Scientist: The target is an archaeal DUF1874 domain-containing protein: MARYLLSALITPFPPTENKATFEIERISLPTAKRWVEEGFVSAVGHESTASLLATLLGVEVPVNRVQVFLKPNDEALAVQFLVRLQEGQVLTLHQLVQLYDEGKIQFVLIRRLV

The starting minibinder is: NEEEEGESFEERVRRYKAIFLRNFQRELERLGLGDLVPIFAPEITKENADEQWEKMVKLYASNPEVRKKMGENFMTLKGELVLSEESLSQ

A model of the two together, with the target as the first chain:
């Protein structure tokens, strides 16, 4: 029922539960844009990450420092960086678009099944 | 659609800059700094995005209140986005 935007590929589920089943799928940027247009709750906790996601996805992304737990039928869209970022790593927008084109920034859709 | 017809890579970067800048203007308004928005052109487009980007960088670099309210780790004084493992965690 809930739909979250996450800044990392994580699958947190309630601490009172012992098992969860998730479907995880890499999706294209156009598909991610369509997904966010249906509405979501931001769980993105940092201003730079929120600005990056808002830019790539074409929607407003509020900064919202919350802990989320995925329940059955919840969905989440996550961004995954496939490069090692050093402490204090900085990138221009030009470099970020290049990383995206190289497949180093990917979107992942998470659906909790059970 | 992530790519517009006939758009070069450099034009696509400028389009993303324009989107970023419009979001930055909205954030200035939300943070009570809306009196700074007129520094930018009335309409930010991919054609003027590089110029407007430099205005944003200068504003951020020269204004401690902007840095405090936007976040000291939002960007560098040269306009680079700060993306560390910590900033990418939930």
């Amino acid at each position: 029922m809930a739909r979250y935007l996450l800044s990392a590929l994580i699958t947190p589920f309630p601490p009172t539960e012992n098992k969860a089943t998730f479907e995880i799928e890499r999706i294209s940027l156009p598909t991610a844009k369509r997904w966010v247009e249906e509405g979501f709750v931001s769980a993105v906790g940092h201003e730079s990450t929120a600005s990056l996601l808002a830019t790539l996805l074409g929607v407003e992304v509020p900064v919202n420092r919350v802990q989320v737990f995925l329940k059955p039928n919840d969905e989440a869209l996550a961004v995954q960086f496939l490069v090692r970022l050093q402490e204090g790593q900085v990138l221009t927008l030009h470099q970020l678009v290049q990383l995206y084109d190289e497949g180093k920034i990917q979107f992942v859709l998470i659906r909790r099944l059970v | 659609n992530e790519e517009e017809e006939g758009e070069s890579f450099e034009e696509r970067v400028r389009r993303y800059k324009a989107i970023f800048l419009r979001n930055f203007q909205r954030e200035l308004e939300r943070l009570g700094l809306g009196d700074l928005v007129p520094i930018f052109a009335p309409e930010i487009t991919k054609e003027n995005a590089d110029e407007q980007w430099e205005k944003m960088v200068k504003l951020y670099a020269s204004n401690p209140e902007v840095r405090k309210k936007m976040g000291e780790n939002f960007m560098t004084l040269k306009g680079e986005l700060v993306l560390s493992e910590e900033s990418l965690s939930q």

Colleague: All structures and binding effects here are model predictions, not experimental findings.

Scientist: What happens when we change the binder's methionine 70 to phenylalanine and serine 84 to threonine?

Colleague: That variant comes out ahead in the prediction and becomes the parent. Phe70, in the fourth helix, only grazes target Glu47, as methionine did. In the loop, Thr84 loses serine's faint contacts with target Leu85, Gln86 and Gly88. These contacts don't explain the gain.

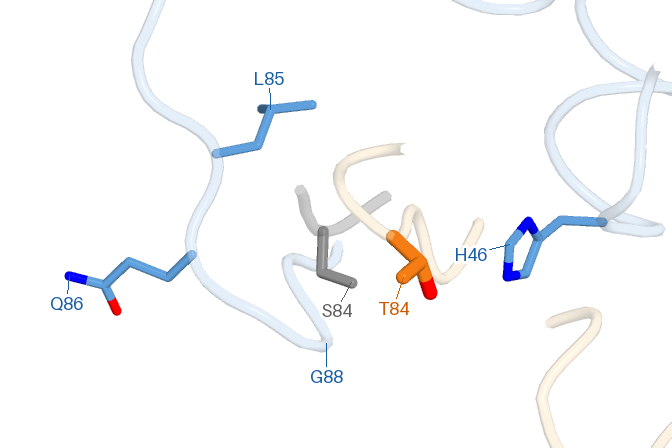
Serine 84 to threonine near target His46, Leu85, Gln86 and Gly88, with the old side chain gray, the new one orange and target residues blue. The close-ups each come from a single predicted structure, whose polar contacts are dashed; the text counts only contacts that most of the models share.

Scientist: And glutamate 27 to threonine with leucine 77 to aspartate?

Colleague: It is superior by the score, so both mutations stay. Neither old residue held the target, and only Thr27, in the first helix, now brushes it, at Glu47. Elsewhere, binder Arg30 gains a salt bridge to target Glu60, and binder Phe70 settles against target Glu47. Removing a negative charge near those glutamates may help.

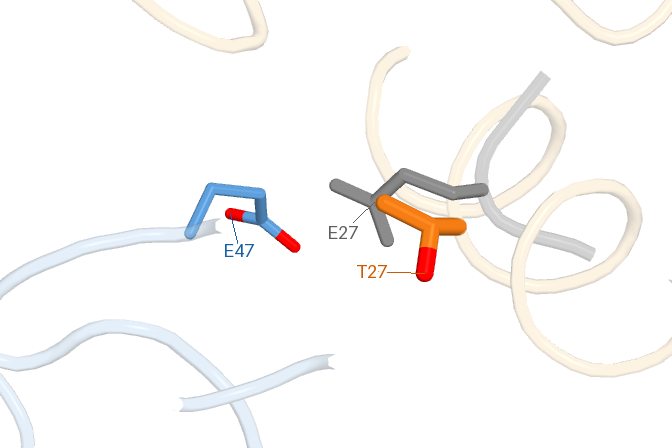
Glutamate 27 to threonine, with target Glu47.

Scientist: What about asparagine 1 to histidine and phenylalanine 70 to asparagine?

Colleague: That falls far behind in the prediction. The binder's first residue trades faint contacts with target Leu29 and Leu56 for one with Tyr100. Asn70 leaves target Glu47, and binder Arg30 loses its salt bridge. A small polar group probably cannot replace the ring's broad surface.

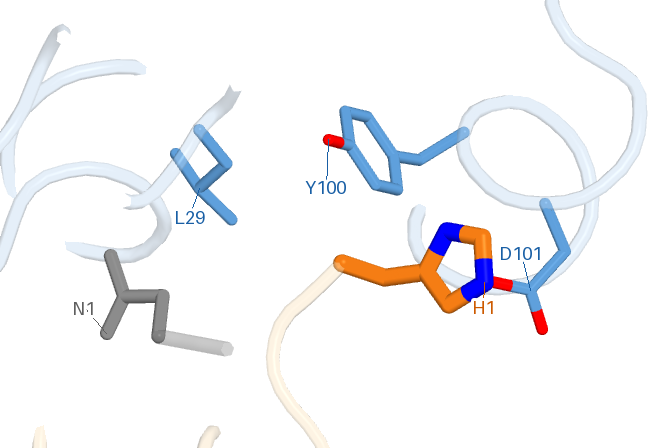
Asparagine 1 to histidine near target Leu29, Tyr100 and Asp101, with the old binder overlaid on the new pose.

Scientist: Suppose we take asparagine 1 to valine, tyrosine 16 to isoleucine and glutamate 85 to arginine.

Colleague: This variant comes out ahead and is the new parent. Val1 rests against target Leu56 and Tyr100, a hydrophobic patch that plausibly suits it better than asparagine. Ile16, in the first helix, keeps tyrosine's contact with target Val97 but gives up Thr55. Arg85 lies near target Arg84, normally an unfavorable pairing. No single mutation can take the credit.

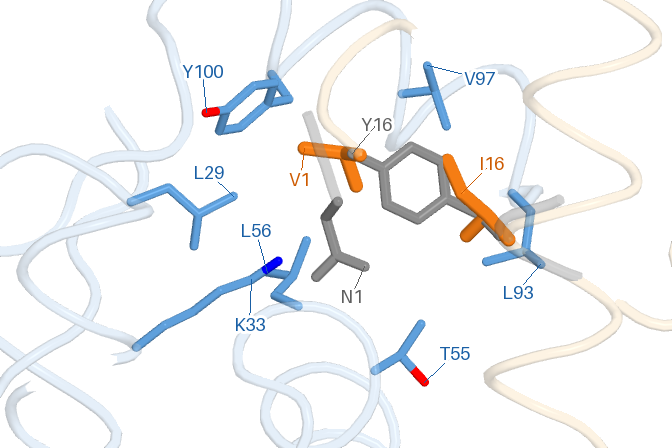
Asparagine 1 to valine and tyrosine 16 to isoleucine, with target Thr55, Leu56, Val97 and Tyr100.

Scientist: How do glutamate 10 to aspartate, phenylalanine 20 to tyrosine and asparagine 23 to leucine fare?

Colleague: They are far inferior by the score. Within the first helix, the shorter Asp10 loses the hydrogen bond to target His94, Tyr20 still meets target Ser51 and Thr55, and Leu23 makes firmer contact with target Ala54 and Glu60. Binder Leu83 and Leu88 also shed contacts, so the cause is hard to place.

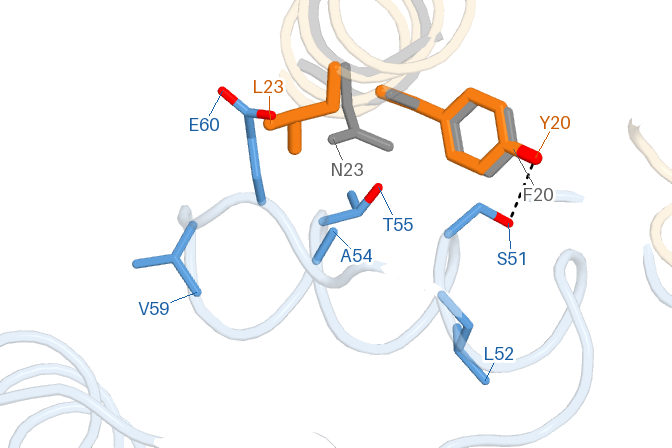
Phenylalanine 20 to tyrosine and asparagine 23 to leucine, with target Ser51, Ala54, Thr55 and Glu60.

Scientist: What of phenylalanine 9 to valine with arginine 30 to histidine?

Colleague: The prediction puts that well behind the parent. Phe9 covered target His94 and Val97, whereas valine hardly reaches His94. Arg30 paired with target Glu60 and leaned on Pro62, but histidine, shorter and mostly neutral, keeps neither interaction. Either loss could matter.

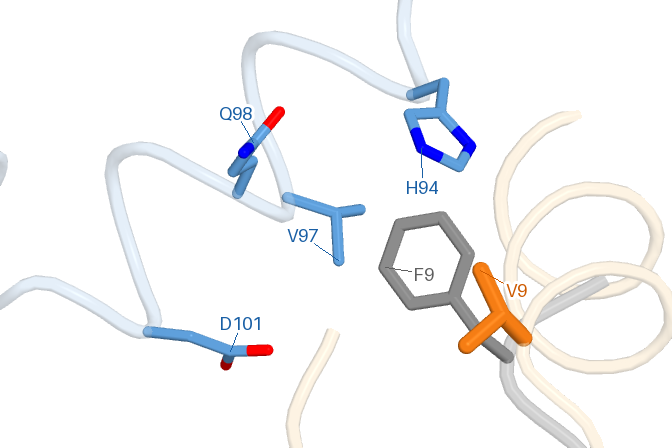
Phenylalanine 9 to valine, with target His94, Val97, Gln98 and Asp101.

Scientist: And valine 1 to alanine plus phenylalanine 74 to methionine?

Colleague: By the score, it is much inferior. Ala1 keeps target Tyr100 but loses Leu56. In the binder's loop, Met74 contacts target Glu47 and Ser48 just as phenylalanine did, though a flexible chain may fit there less snugly than a flat ring.

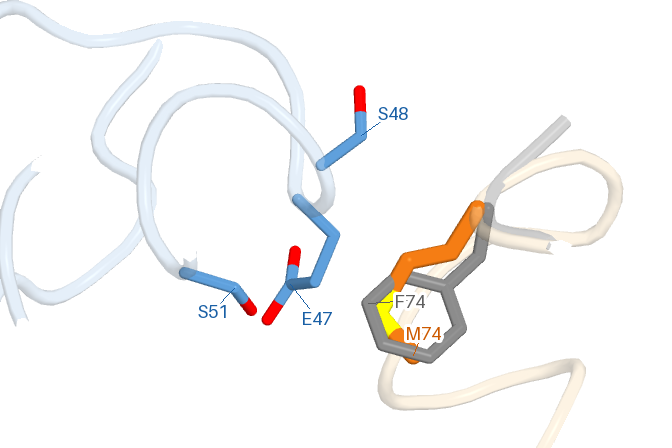
Phenylalanine 74 to methionine, with target Glu47, Ser48 and Ser51.

Scientist: How about phenylalanine 74 to leucine, with glutamate 2 to aspartate?

Colleague: This also lands far behind in the prediction. Leu74 retains the same partners, and Asp2 exchanges contact with target Pro30 for a salt bridge to Lys33, while binder Arg30 loses its bridge. Both replacements of Phe74 accompany large drops, suggesting that the ring matters, though neither is made alone.

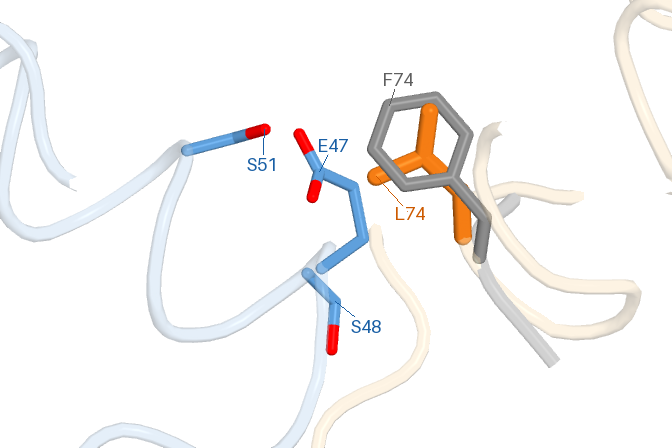
Phenylalanine 74 to leucine, with target Glu47, Ser48 and Ser51.

Scientist: What do arginine 12 to histidine, phenylalanine 20 to tryptophan and leucine 83 to threonine do?

Colleague: They leave the design far inferior by the score. His12 touches target Val97 but forfeits the salt bridge to Asp101. The bulkier Trp20 adds target Leu52 and Leu93. Thr83 keeps the backbone hydrogen bond to target Gln89 but shifts from Ser48, Leu52 and Leu96 toward Leu85 and Leu91. Binder Ser87 and Leu88 lose contacts too, so the loop may be seated less well.

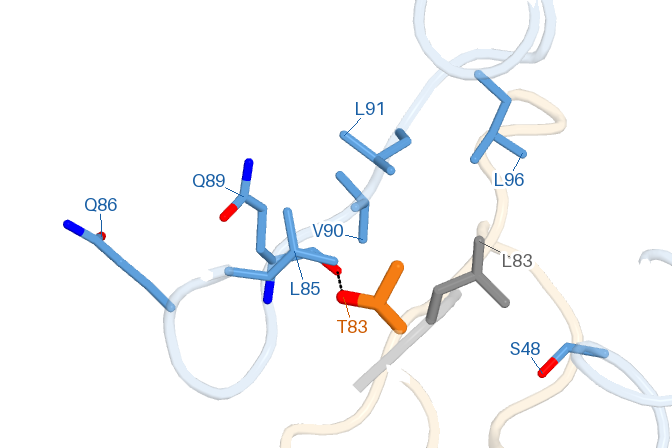
Leucine 83 to threonine, with target Ser48, Leu85, Gln89, Leu91 and Leu96.

Scientist: Does anything change with glutamate 10 to histidine and threonine 84 to histidine?

Colleague: The prediction is about level, and the parent stays. His10 gives up the hydrogen bond to target His94. His84 moves from target Gly88 to His46 and Glu87, hydrogen bonding with the latter. The effects may cancel, or both may be small.

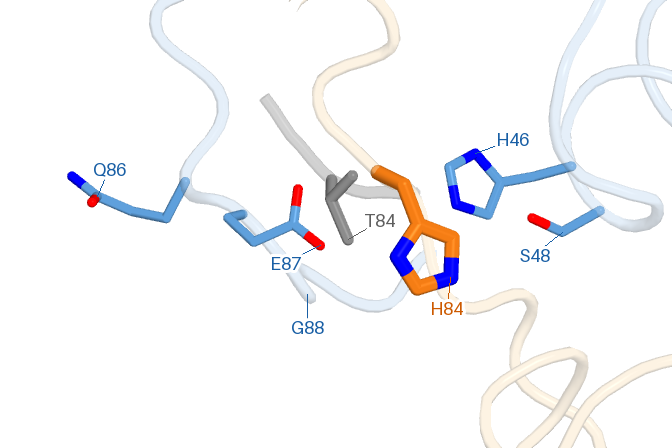
Threonine 84 to histidine, with target His46, Glu87 and Gly88.

Scientist: And phenylalanine 70 to tyrosine with leucine 81 to valine?

Colleague: That pair comes out far behind. Tyr70 still lies against target Glu47. Val81 preserves the backbone hydrogen bond to target Leu91 and adds Ser48 and Leu52, while binder Leu83 loses target Ser48 and Leu96. Valine's branching near the backbone might rearrange the loop, but the added hydroxyl at 70 could also be responsible.

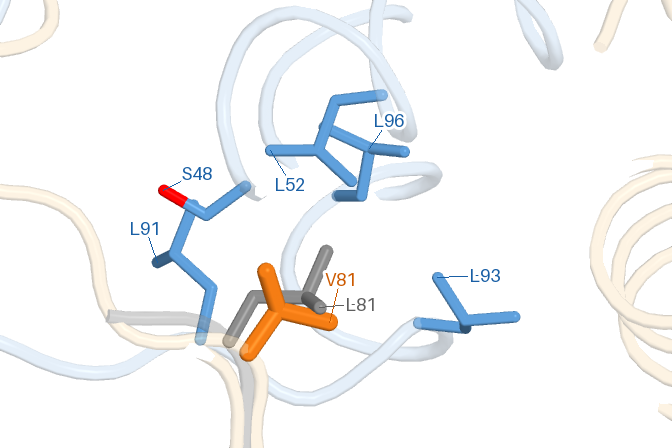
Leucine 81 to valine, with target Ser48, Leu52, Leu91 and Leu96.

Scientist: Consider phenylalanine 9 to glutamine, isoleucine 19 to valine and threonine 27 to asparagine.

Colleague: That variant is inferior by the score. Polar Gln9 only skims target His94 and Val97, where the ring sat firmly. Val19 keeps target Thr55, and Asn27 gains a hydrogen bond to target Glu47. Lost hydrophobic cover may outweigh that bond.

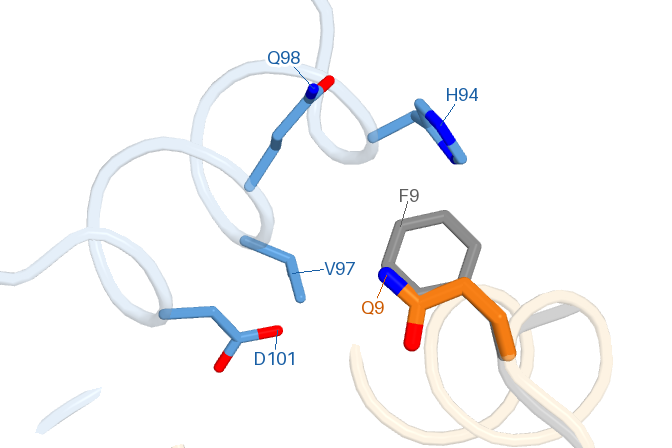
Phenylalanine 9 to glutamine, with target His94, Val97 and Asp101.

Scientist: What about glutamate 2 to glycine and serine 87 to glutamine?

Colleague: It roughly ties in the prediction and isn't kept. Gly2 lets go of target Pro30. In the loop, Gln87 stays against target His46 but replaces serine's hydrogen bonds to Ser7 and Thr49 with one to Ser48. Another polar side chain seems acceptable there.

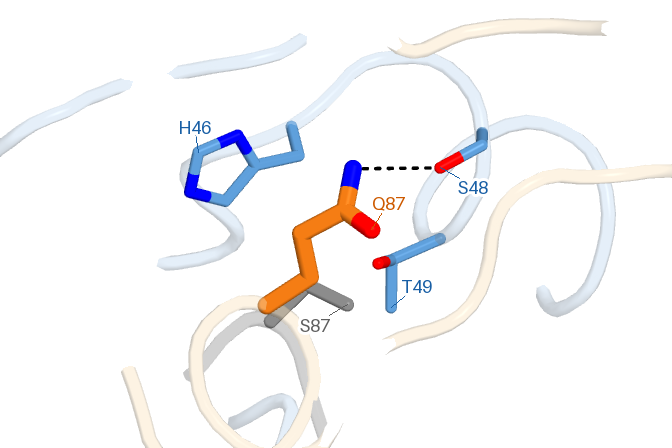
Serine 87 to glutamine, with target His46, Ser48 and Thr49.

Scientist: And serine 87 to alanine, alongside arginine 12 to aspartate and valine 13 to glycine?

Colleague: The score makes that much inferior. Ala87 keeps a backbone bond to target Thr49 but lacks serine's hydroxyl. Asp12 loses the salt bridge to target Asp101, whose charge it now shares. Gly13 loses target His94 and Val97, and glycine tends to destabilize helices. All three could contribute.

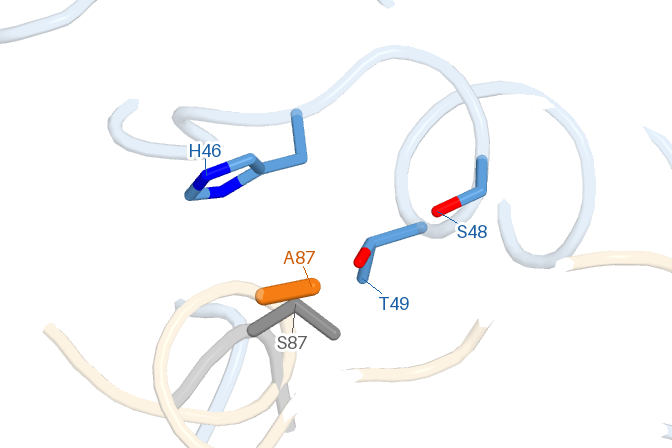
Serine 87 to alanine, with target His46, Ser48 and Thr49.

Scientist: How does phenylalanine 9 to tyrosine do, with isoleucine 19 to valine and leucine 88 to phenylalanine?

Colleague: It comes out behind in the prediction. Tyr9 keeps the ring's contacts and hydrogen bonds to the backbone of target His94, while Val19 still meets target Thr55. Phe88 adds target Leu52 and Val79 to leucine's Thr49, Phe81 and Leu85. Binder Val13 and Leu83 each lose a partner, so added bulk may displace other contacts.

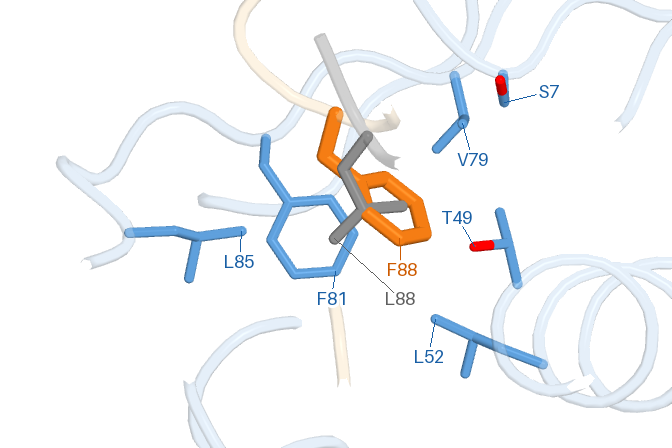
Leucine 88 to phenylalanine, with target Thr49, Leu52, Val79, Phe81 and Leu85.

Scientist: What if we change phenylalanine 9 to isoleucine and serine 89 to alanine?

Colleague: The score is essentially unchanged, and the parent stands. Ile9 holds target His94 but not Val97, and Ala89 brushes target Ser7 and Ala8 as serine did. Position 9 apparently can do without a ring, and binder Glu10's hydrogen bond disappears without evident cost.

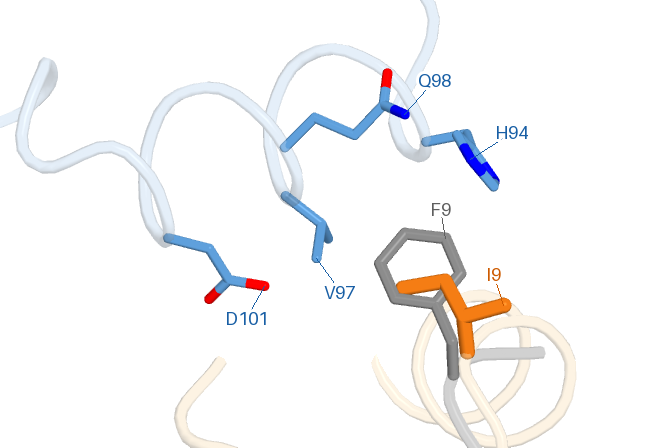
Phenylalanine 9 to isoleucine, with target His94, Val97, Gln98 and Asp101.

Scientist: And leucine 81 to glycine with leucine 88 to phenylalanine?

Colleague: That trails far behind in the prediction. Gly81 loses the backbone hydrogen bond to target Leu91, perhaps because glycine loosens the loop. Here Phe88 contacts target Phe81 and Leu85 but misses Thr49, so the larger ring brings no dependable extra contact.

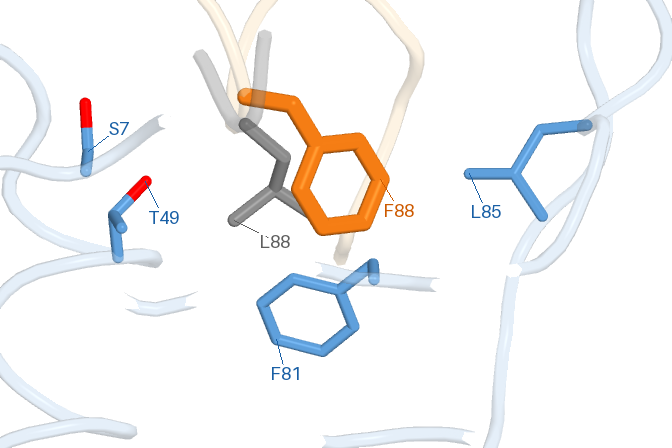
Leucine 88 to phenylalanine, with target Ser7, Thr49, Phe81 and Leu85.

Scientist: What about glutamate 10 to aspartate with phenylalanine 70 to valine?

Colleague: It is inferior by the score. Asp10 again loses the hydrogen bond to target His94, although other variants tolerate that loss. Val70 still touches target Glu47, but its smaller surface may be the drawback.

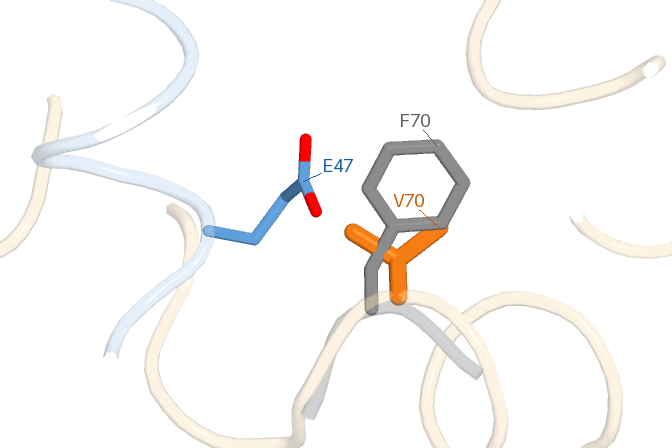
Phenylalanine 70 to valine, with target Glu47.

Scientist: Which design is best overall?

Colleague: The parent carrying Val1, Ile16, Thr27, Phe70, Asp77, Thr84 and Arg85. It comes out far ahead of the start, with a confidently predicted interface: VEEEEGESFEERVRRIKAIFLRNFQRTLERLGLGDLVPIFAPEITKENADEQWEKMVKLYASNPEVRKKFGENFMTDKGELVLTRESLSQ

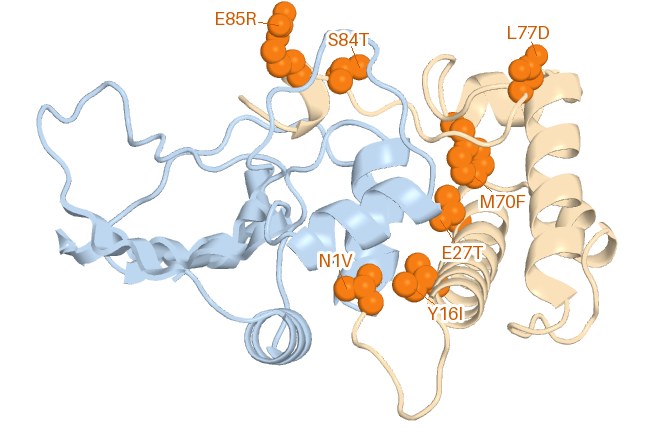
The final complex, with the target pale blue, the binder pale orange and side chains that differ from the start as orange spheres.

Scientist: So what does this target want from a binder?

Colleague: The predictions favor a hydrophobic helix face joined by a closely fitted loop. Along the helix, binder Phe9, Val13, Ile16, Ile19 and Phe20 cover target His94, Val97, Thr55 and Ser51, with isoleucine tolerated at 9. Binder Arg12 and Arg30 supply positive charges for target Asp101 and Glu60, while binder Val1 meets target Leu56 and Tyr100.

Phenylalanine is favored at binder positions 70 and 74, beside target Glu47. In the loop, the predictions favor leucines at 81 and 83, whose backbones bond to target Leu91 and Gln89, a polar residue at 87 near target His46, and leucine at 88 against target Phe81 and Leu85. Binder positions 2 and 84 look more forgiving.

Since mutations come in groups, individual preferences remain inferences. Still, the predictions argue against removing those arginines, replacing Phe70 or Phe74, enlarging Phe20 or Leu88, or putting glycine at 13 or 81, even when a variant gains new contacts.